We begin with a 119-residue nanobody sitting against the strands and neighboring loops of its target, the C2 domain of mouse RasGAP-activating-like protein 1.

Here is the target: VQGEVCLDVKLLEDARGRCLRCHVRQARDLAPRDISGTSDPFARVFWGNHSLETSTIKKTRFPHWDEVLELREAPGTTSPLRVELWDWDMVGKNDFLGMVEFTPQTLQQKPPNGWF

And here is the starting binder: QLQLVESGGGLVQPGGSLRLSCEASGSDLGGYLMAWYRQAPGKQRELVAWINRRGNTNYADSVKGRFTISRDNAKNTVYLQMNSLRPEDTAIYYCAAMGYRGGGGYAHWGKGTPVTVSS

A model of the two together, with the target as the first chain:
């Protein structure tokens, strides 16, 4: 087990079309960086041609973001949801910790709610 | 420019094993999270497994305990060892190198290698 993320995802439809609301609650047991033994994690959420990021929480392997990210779907497409976890690095390139991905069928039938 | 070439697919009986390889050229894989995806006919592409540069791995529930992803940075190659294969594992398997670029994440994709599990 190399880390998990806690998500609550809903597909919503309003007068302007479909949107995906991704509540990025927290993560646990994230891989530490080699030098510090900690991480500076943030999450990126991709749906359609759009992406949004949470804030970065410094020096933790157990971030509690509690952030809601809302993405609109491009017209005429159905897309998977991808949630990426990254370790922020001031002087170098951010380090890709891991990801989860959900198919369009899963989003429609059983939107993610819980740990992944 | 990074290019990925998958190999090792084929026809195998249920319960059999295959080892897929993904060899990269044009760039070093060391900065990427490497992933295997698969797409069965008439279905959406799905994530099978990934391995990051630190060696952490993750697997779809449907393949846990049967598949193992690994990387050999000296050979610039990623592998997927597939054991106890089932007919539902039949798909085209794609290798992906996933990175970060300003303005969003991105992936480089291979052309795919077909795997058929049938009696």
């Amino acid at each position: 087990v190399q880390g998990e993320v806690c998500l609550d995802v809903k597909l919503l439809e309003d007068a302007r079309g479909r949107c995906l609301r991704c509540h990025v609650r927290q993560a646990r047991d994230l891989a530490p960086r080699d030098i510090s033994g900690t991480s500076d994690p943030f999450a990126r959420v991709f749906w359609g041609n759009h992406s949004l990021e949470t804030s970065t929480i410094k020096k933790t392997r157990f971030p509690h973001w509690d952030e809601v990210l809302e993405l609109r779907e491009a017209p005429g497409t159905t897309s998977p949801l991808r949630v990426e976890l990254w370790d922020w690095d001031m002087v170098g390139k951010n380090d890709f910790l891991g990801m989860v991905e959900f198919t369009p069928q899963t989003l429609q039938q059983k939107p993610p709610n819980g740990w992944f | 420019q990074l290019q990925l070439v998958e190999s090792g697919g084929g026809l195998v009986q249920p319960g059999g094993s295959l080892r897929l390889s993904c060899e990269a050229s044009g760039s070093d894989l060391g900065g990427y999270l490497m992933a295997w995806y698969r797409q069965a006919p008439g279905k959406q592409r799905e994530l099978v497994a990934w391995i990051n540069r630190r060696g952490n791995t993750n697997y779809a529930d449907s393949v846990k305990g049967r598949f193992t992803i690994s990387r050999d940075n000296a050979k610039n190659t990623v592998y997927l060892q597939m054991n106890s294969l089932r007919p539902e594992d039949t798909a085209i398997y794609y290798c992906a190198a996933m990175g970060y670029r300003g303005g969003g994440g991105y992936a480089h994709w291979g052309k795919g290698t077909p795997v058929t599990v049938s009696s």

The structures and binding effects we discuss are all inferred by computation, not measured. Numbering runs sequentially along each chain and follows no antibody scheme.

At the center, binder residues L33, L47, W50 and M98 cover the target strand from F96 to M99. In CDR2, R54 forms salt bridges with target D87 and D95, while in CDR3, Y100 rests against target R44 and W86. The framework joins in, with Y37 reaching target E101 and Q44 reaching target P104. Each variant is built on and compared with the best design so far, which we call the baseline.

## Variant 1: M98V, G99A, G105Q

All three edits fall in CDR3. M98 lies against target F96 and M99, G99 grazes target W86, and G105 grazes target R44 and F46. The combination is predicted to diminish binding. It cannot be placed reliably on the target. Valine may lack methionine's reach, or the loop may miss its flexible glycines, but we cannot separate these effects.

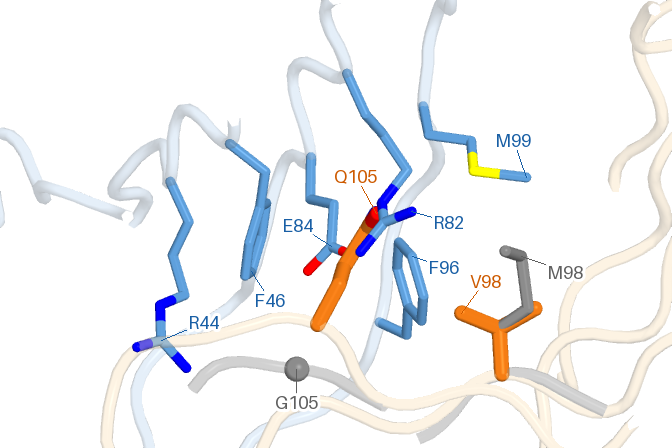
M98V and G105Q are overlaid on the earlier pose, with old side chains gray, new ones orange, and target residues including R44, F46, F96 and M99 blue. In every panel, a dashed line is a polar contact in that particular model; the discussion ignores those that don't recur across predictions.

## Variant 2: G31D

Now we put an aspartate in CDR1, where G31 has no lasting contact with the target. This edit is expected to enhance affinity, and it enters the baseline. D31 forms a salt bridge with target K93, so the gain probably comes from giving that positively charged loop residue a partner.

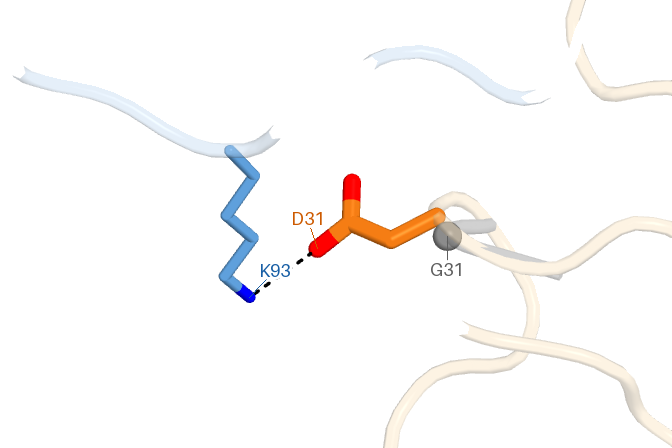
G31D is shown with target K93.

## Variant 3: N56L

In CDR2, N56 rests against target Q2, and leucine replaces its amide with a hydrophobic group of similar size. The variant scores far below the baseline. No dependable bound arrangement emerges, so the contacts cannot explain the drop.

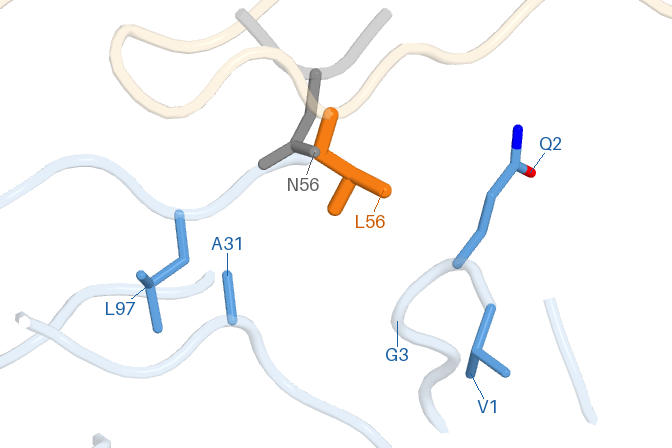
N56L appears among target V1, Q2, G3, A31 and L97.

## Variant 4: G105Y

Back in CDR3, G105 only skims target R44 and F46, and we give it a large aromatic ring. The ranking hardly moves, so the glycine stays. Y105 does lie against target R44 and W86, but binder R101 now comes close to target K93. Repulsion between those positive charges may cancel the benefit.

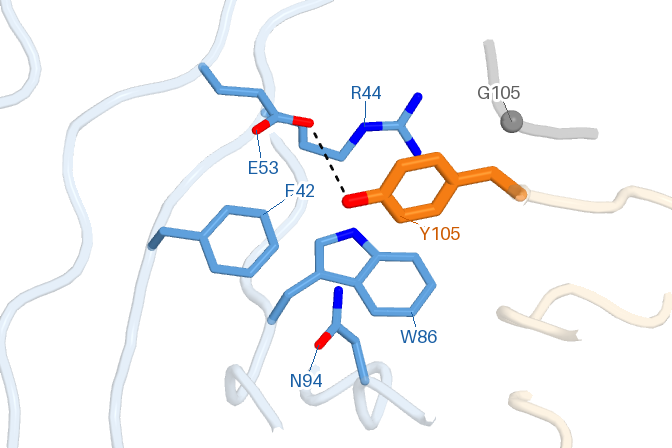
G105Y is shown near target R44 and W86, with the old binder overlaid on the new pose.

## Variant 5: L33A, G102S, Y106L

L33 in CDR1 contacts target F96 and G98, whereas G102 and Y106 in CDR3 have no consistent partner. Together the edits are predicted to boost binding, and we carry all three forward.

A33 still touches target F96, and S102 and L106 stay off the interface. Binder W50 gains contact with target F96 and L97, and N52 with target D95. In exchange, W50 loses its hydrogen bond to the target M99 backbone, and some framework contacts fall away. A smaller residue at 33 may let CDR2 settle differently, though no variant isolates that edit.

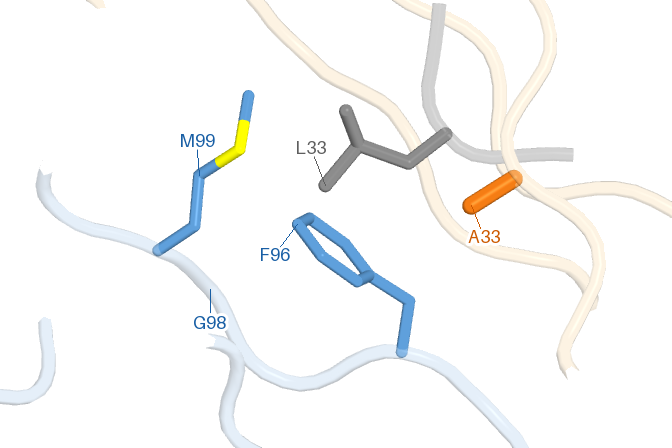
L33A is drawn beside target F96, G98 and M99.

## Variant 6: N56G, N58G

Here we remove two CDR2 side chains. In the current baseline, N56 leans on target A31 and N58 brushes target Q2. The computed effect is roughly neutral, and the baseline stands. G56 loses the A31 contact, while binder Y100 trades target F42 for K93 and N94. Neither asparagine appears essential in this setting.

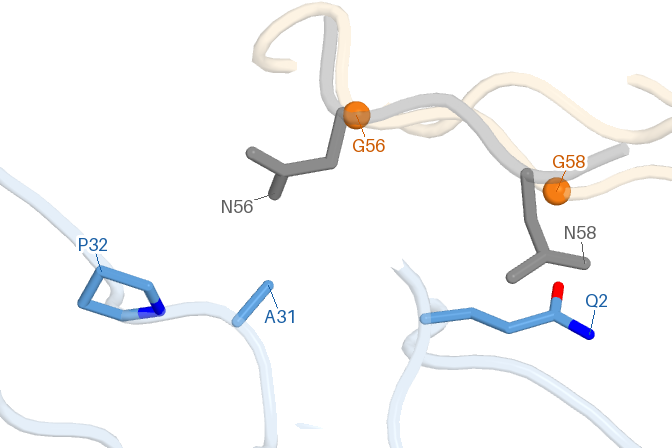
N56G and N58G appear with target Q2, A31 and P32.

## Variant 7: W50Q, N58H, Y100M

W50 covers target F96, L97 and G98, and N58 lightly meets target Q2. Y100 nestles among target F42, R44, E53, W86 and N94, hydrogen bonding to E53 and, through its backbone, to R44. These replacements are computed to be strongly unfavorable. The binder's position becomes uncertain, plausibly because two broad rings give way to narrow, flexible chains, although we cannot apportion the loss.

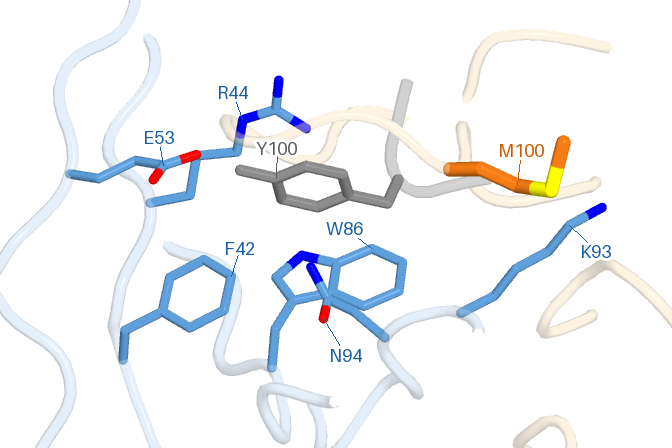
Y100M is overlaid on the earlier pose among target F42, R44, E53, W86, K93 and N94.

## Variant 8: D31Q, N52K

D31 pairs with target K93, while N52 in CDR2 fits against target D95 and F96 and hydrogen bonds to the F96 backbone. With glutamine and lysine in their places, the design ranks far lower and has no trustworthy placement. Glutamine cannot form a salt bridge, and lysine is probably too long to mimic asparagine. Either could matter.

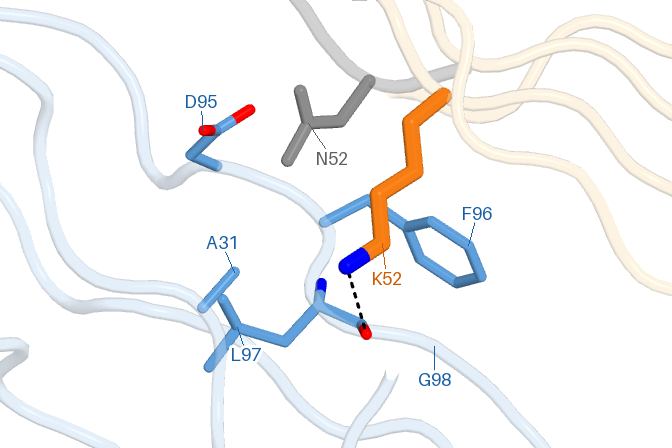
N52K is shown with target A31 and the stretch from D95 to G98.

## Variant 9: N58G, G105Y

We now combine two edits we have already met. N58 sits at the fringe of target Q2, and G105 at the fringe of target F46 and R82. The pair scores about level with the baseline and is not kept. Y105 contacts target F46, E84 and W86 and hydrogen bonds to E84, while binder K64 loses its hydrogen bond to target Q2. Gains and losses may balance.

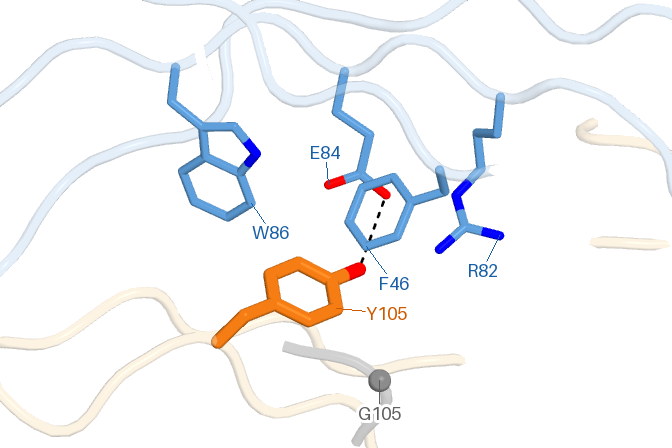
G105Y appears with target F46, R82, E84 and W86, with the old binder overlaid on the new pose.

## Variant 10: R54E

What happens if we reverse a charge? R54 pairs with target D87 and D95, but also lies near the positive target R33. Glutamate here is expected to reduce affinity sharply. E54 puts a negative charge beside D95, the binder shifts, and N52 loses its hydrogen bond to target F96. The acidic pair apparently matters more at this position than the nearby arginine does.

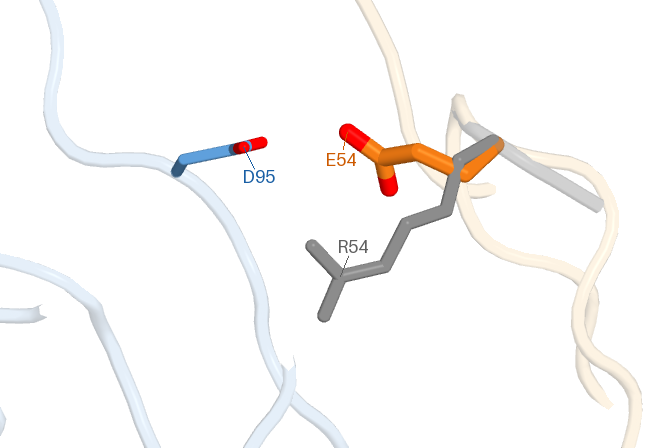
R54E is drawn with target D95, with the old binder overlaid on the new pose.

## Variant 11: D31K, G99A, Y100I

These edits replace the partner of target K93, a glycine that skims target W86, and the tyrosine lodged between target F42, R44, E53, W86 and N94. We get a design that scores far below the baseline. K31 finds no stable partner, A99 still only skims W86, and I100 makes just glancing contacts. Losing both the salt bridge and the ring's interactions is the likely cause.

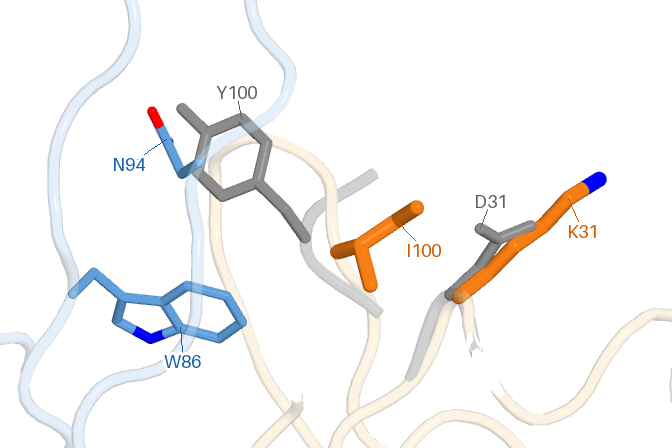
Y100I and D31K are shown with target W86 and N94, with the old binder overlaid on the new pose.

## Variant 12: G99D

Here G99, with its faint contact to target W86, changes alone. Predicted binding is essentially unchanged, and we keep the glycine. D99 touches W86 just as lightly, suggesting that this position has room for a side chain but offers aspartate nothing useful.

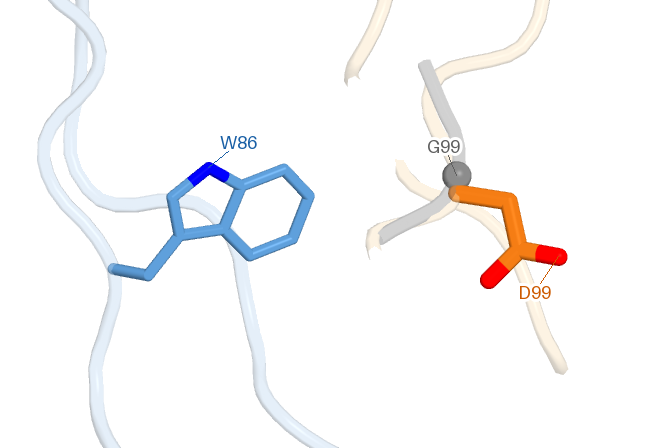
G99D appears beside target W86.

## Variant 13: A33Q, G105P

A33 sits against target F96, and G105 brushes target F46 and R82. Glutamine and proline at these positions are predicted to diminish binding greatly, leaving no reliable picture of the complex. Glutamine may be too large and polar beside F96, or proline may force CDR3 into an unsuitable shape.

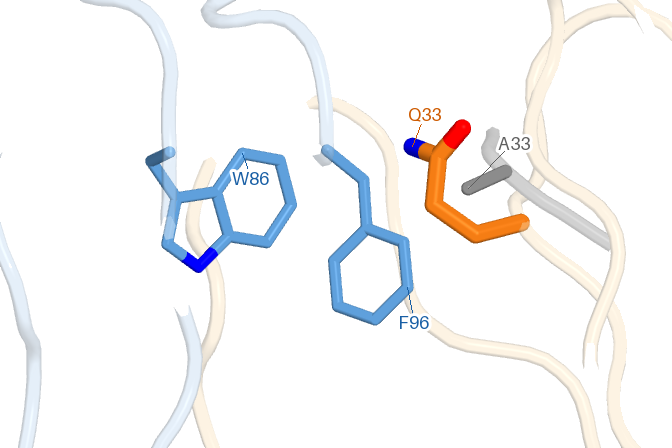
A33Q is shown near target W86 and F96.

## Variant 14: W50Y, Y100G

W50, lying over target F96 to G98, gets a smaller ring, and Y100 gives up the side chain that meets target F42, E53, W86 and their neighbors. The variant ranks much lower, and its placement is unresolved. Every variant that replaces Y100 has now fallen steeply, which points to that ring's importance, though it never changes alone.

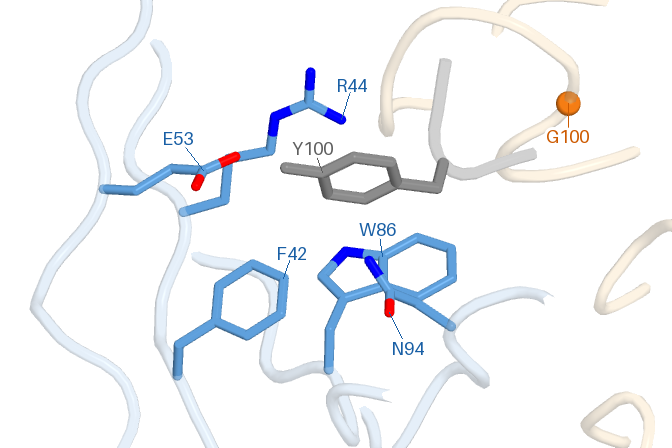
Y100G is overlaid on the earlier pose with target F42, R44, E53, W86 and N94.

## Variant 15: R54Q

We return to R54, the partner of target D87 and D95, with a neutral replacement. The edit is computed to be unfavorable, though less so than glutamate. Q54 scarcely reaches D95, the salt bridges are gone, and the binder shifts. The order makes electrostatic sense for an acidic patch: positive ahead of neutral, and neutral ahead of negative.

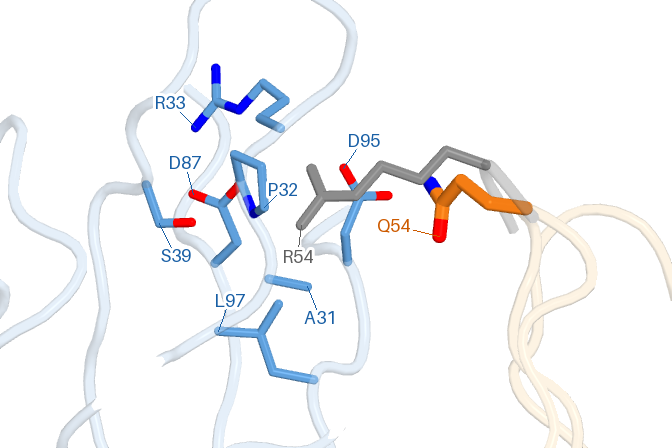
R54Q is drawn among target residues including P32, R33, D87 and D95.

## Variant 16: D31W, N52W, N56L

Three polar residues turn hydrophobic: D31, which pairs with target K93; N52, which hydrogen bonds to the target F96 backbone; and N56, which touches target A31. The set is expected to reduce affinity substantially. Without a credible bound structure, we can only infer that the lost polar interactions, or crowding by tryptophan at 52, are responsible.

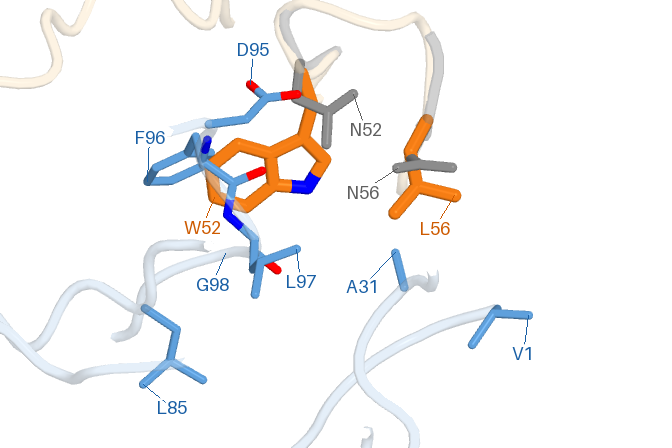
N52W and N56L are overlaid on the earlier pose near target A31, D95, F96 and L97.

## Variant 17: G105Y

G105 still only grazes target F46 and R82, and this time tyrosine is the sole edit. It is predicted to boost binding and joins the baseline. Y105 spreads across target R44, F46, E84 and W86 and hydrogen bonds to E84, while binder N58 gains a hydrogen bond to target Q2.

The ring seems to suit this mixed aromatic and charged surface, but context matters. Variant 4, on an older baseline, lacks the E84 bond, and variant 9 lacks the N58 side chain, which may explain their neutral outcomes.

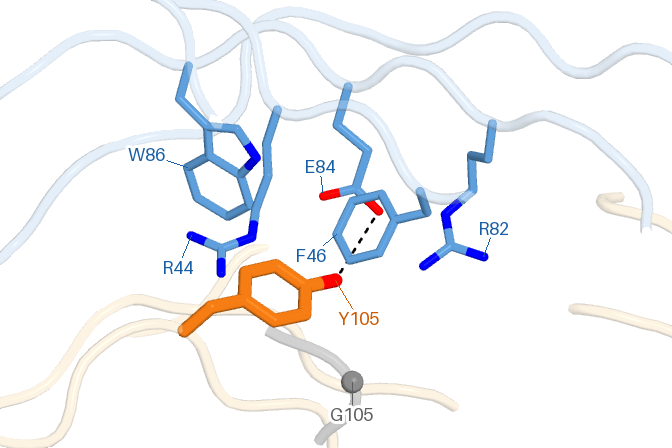
G105Y is shown with target R44, F46, R82, E84 and W86, with the old binder overlaid on the new pose.

## Variant 18: N52S

N52 contacts target D95 and hydrogen bonds to the target F96 backbone, and serine offers a shorter polar side chain. This variant scores below the baseline. S52 hardly reaches F96, and neighboring binder R53 loses hydrogen bonds to target K93 and D95. Serine is probably too short to hold this part of CDR2 in place.

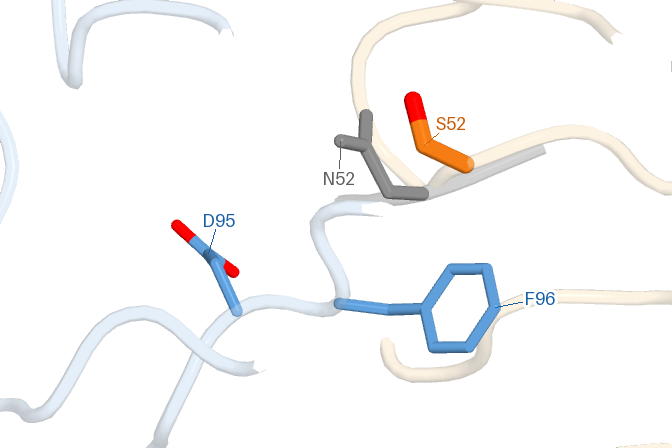
N52S appears with target D95 and F96.

## Variant 19: N56L, A107E

N56 now only brushes target A31, and A107 in CDR3 has no regular contact. The pair is computed to be favorable, and both edits enter the baseline. E107 forms a salt bridge with target R82, despite lying near the acidic target E84. L56 rests against target Q2, which binder N58 releases. Since N56L alone ranks far lower on an earlier baseline, the salt bridge is a tempting explanation, but A107E is never tested alone.

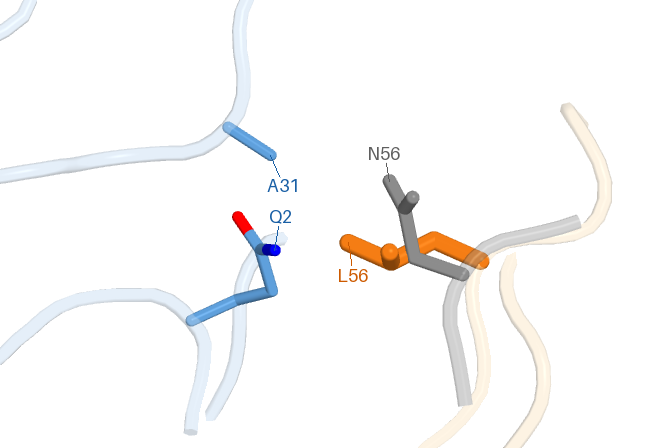
N56L is drawn beside target Q2 and A31.

## The resulting design

Variant 19 is the best design overall and ranks far higher than the start. It carries G31D, L33A, N56L, G102S, G105Y, Y106L and A107E.

Here is its sequence: QLQLVESGGGLVQPGGSLRLSCEASGSDLGDYAMAWYRQAPGKQRELVAWINRRGLTNYADSVKGRFTISRDNAKNTVYLQMNSLRPEDTAIYYCAAMGYRSGGYLEHWGKGTPVTVSS

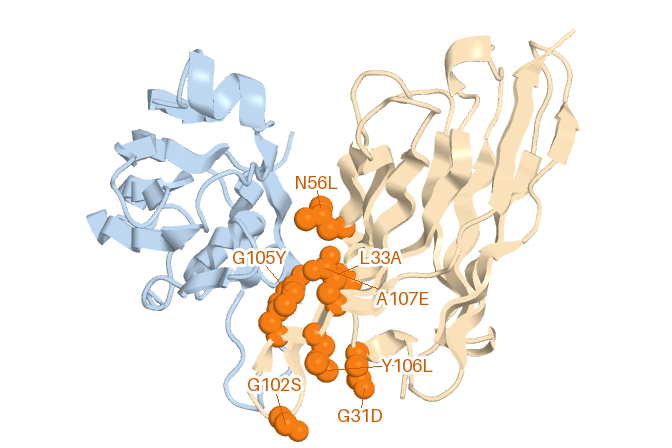
The whole final complex shows the target in pale blue and the binder in pale orange, with side chains that differ from the start as orange spheres.

So what does this target want from a binder? The predictions favor an aromatic and hydrophobic core, with W50 over target F96 to G98, Y100 beside target F42 and W86, and L47 and M98 against target M99. Tyrosine at 105 can extend that core toward target F46 and E84, and alanine at 33 is compatible with it.

Around the core, they favor complementary charges: arginine at 54 for target D87 and D95, aspartate at 31 for target K93 and, less certainly, glutamate at 107 for target R82. At 52 they favor asparagine, which reaches the target backbone. Binder positions 58 and 99 look more tolerant, while 56 depends on context.

The predictions argue against neutralizing or reversing the charge at 54 and against shortening N52. On the weaker evidence of combined edits, they also discourage bulk at 52, glutamine at 33, proline at 105, and giving up the rings of W50 and Y100.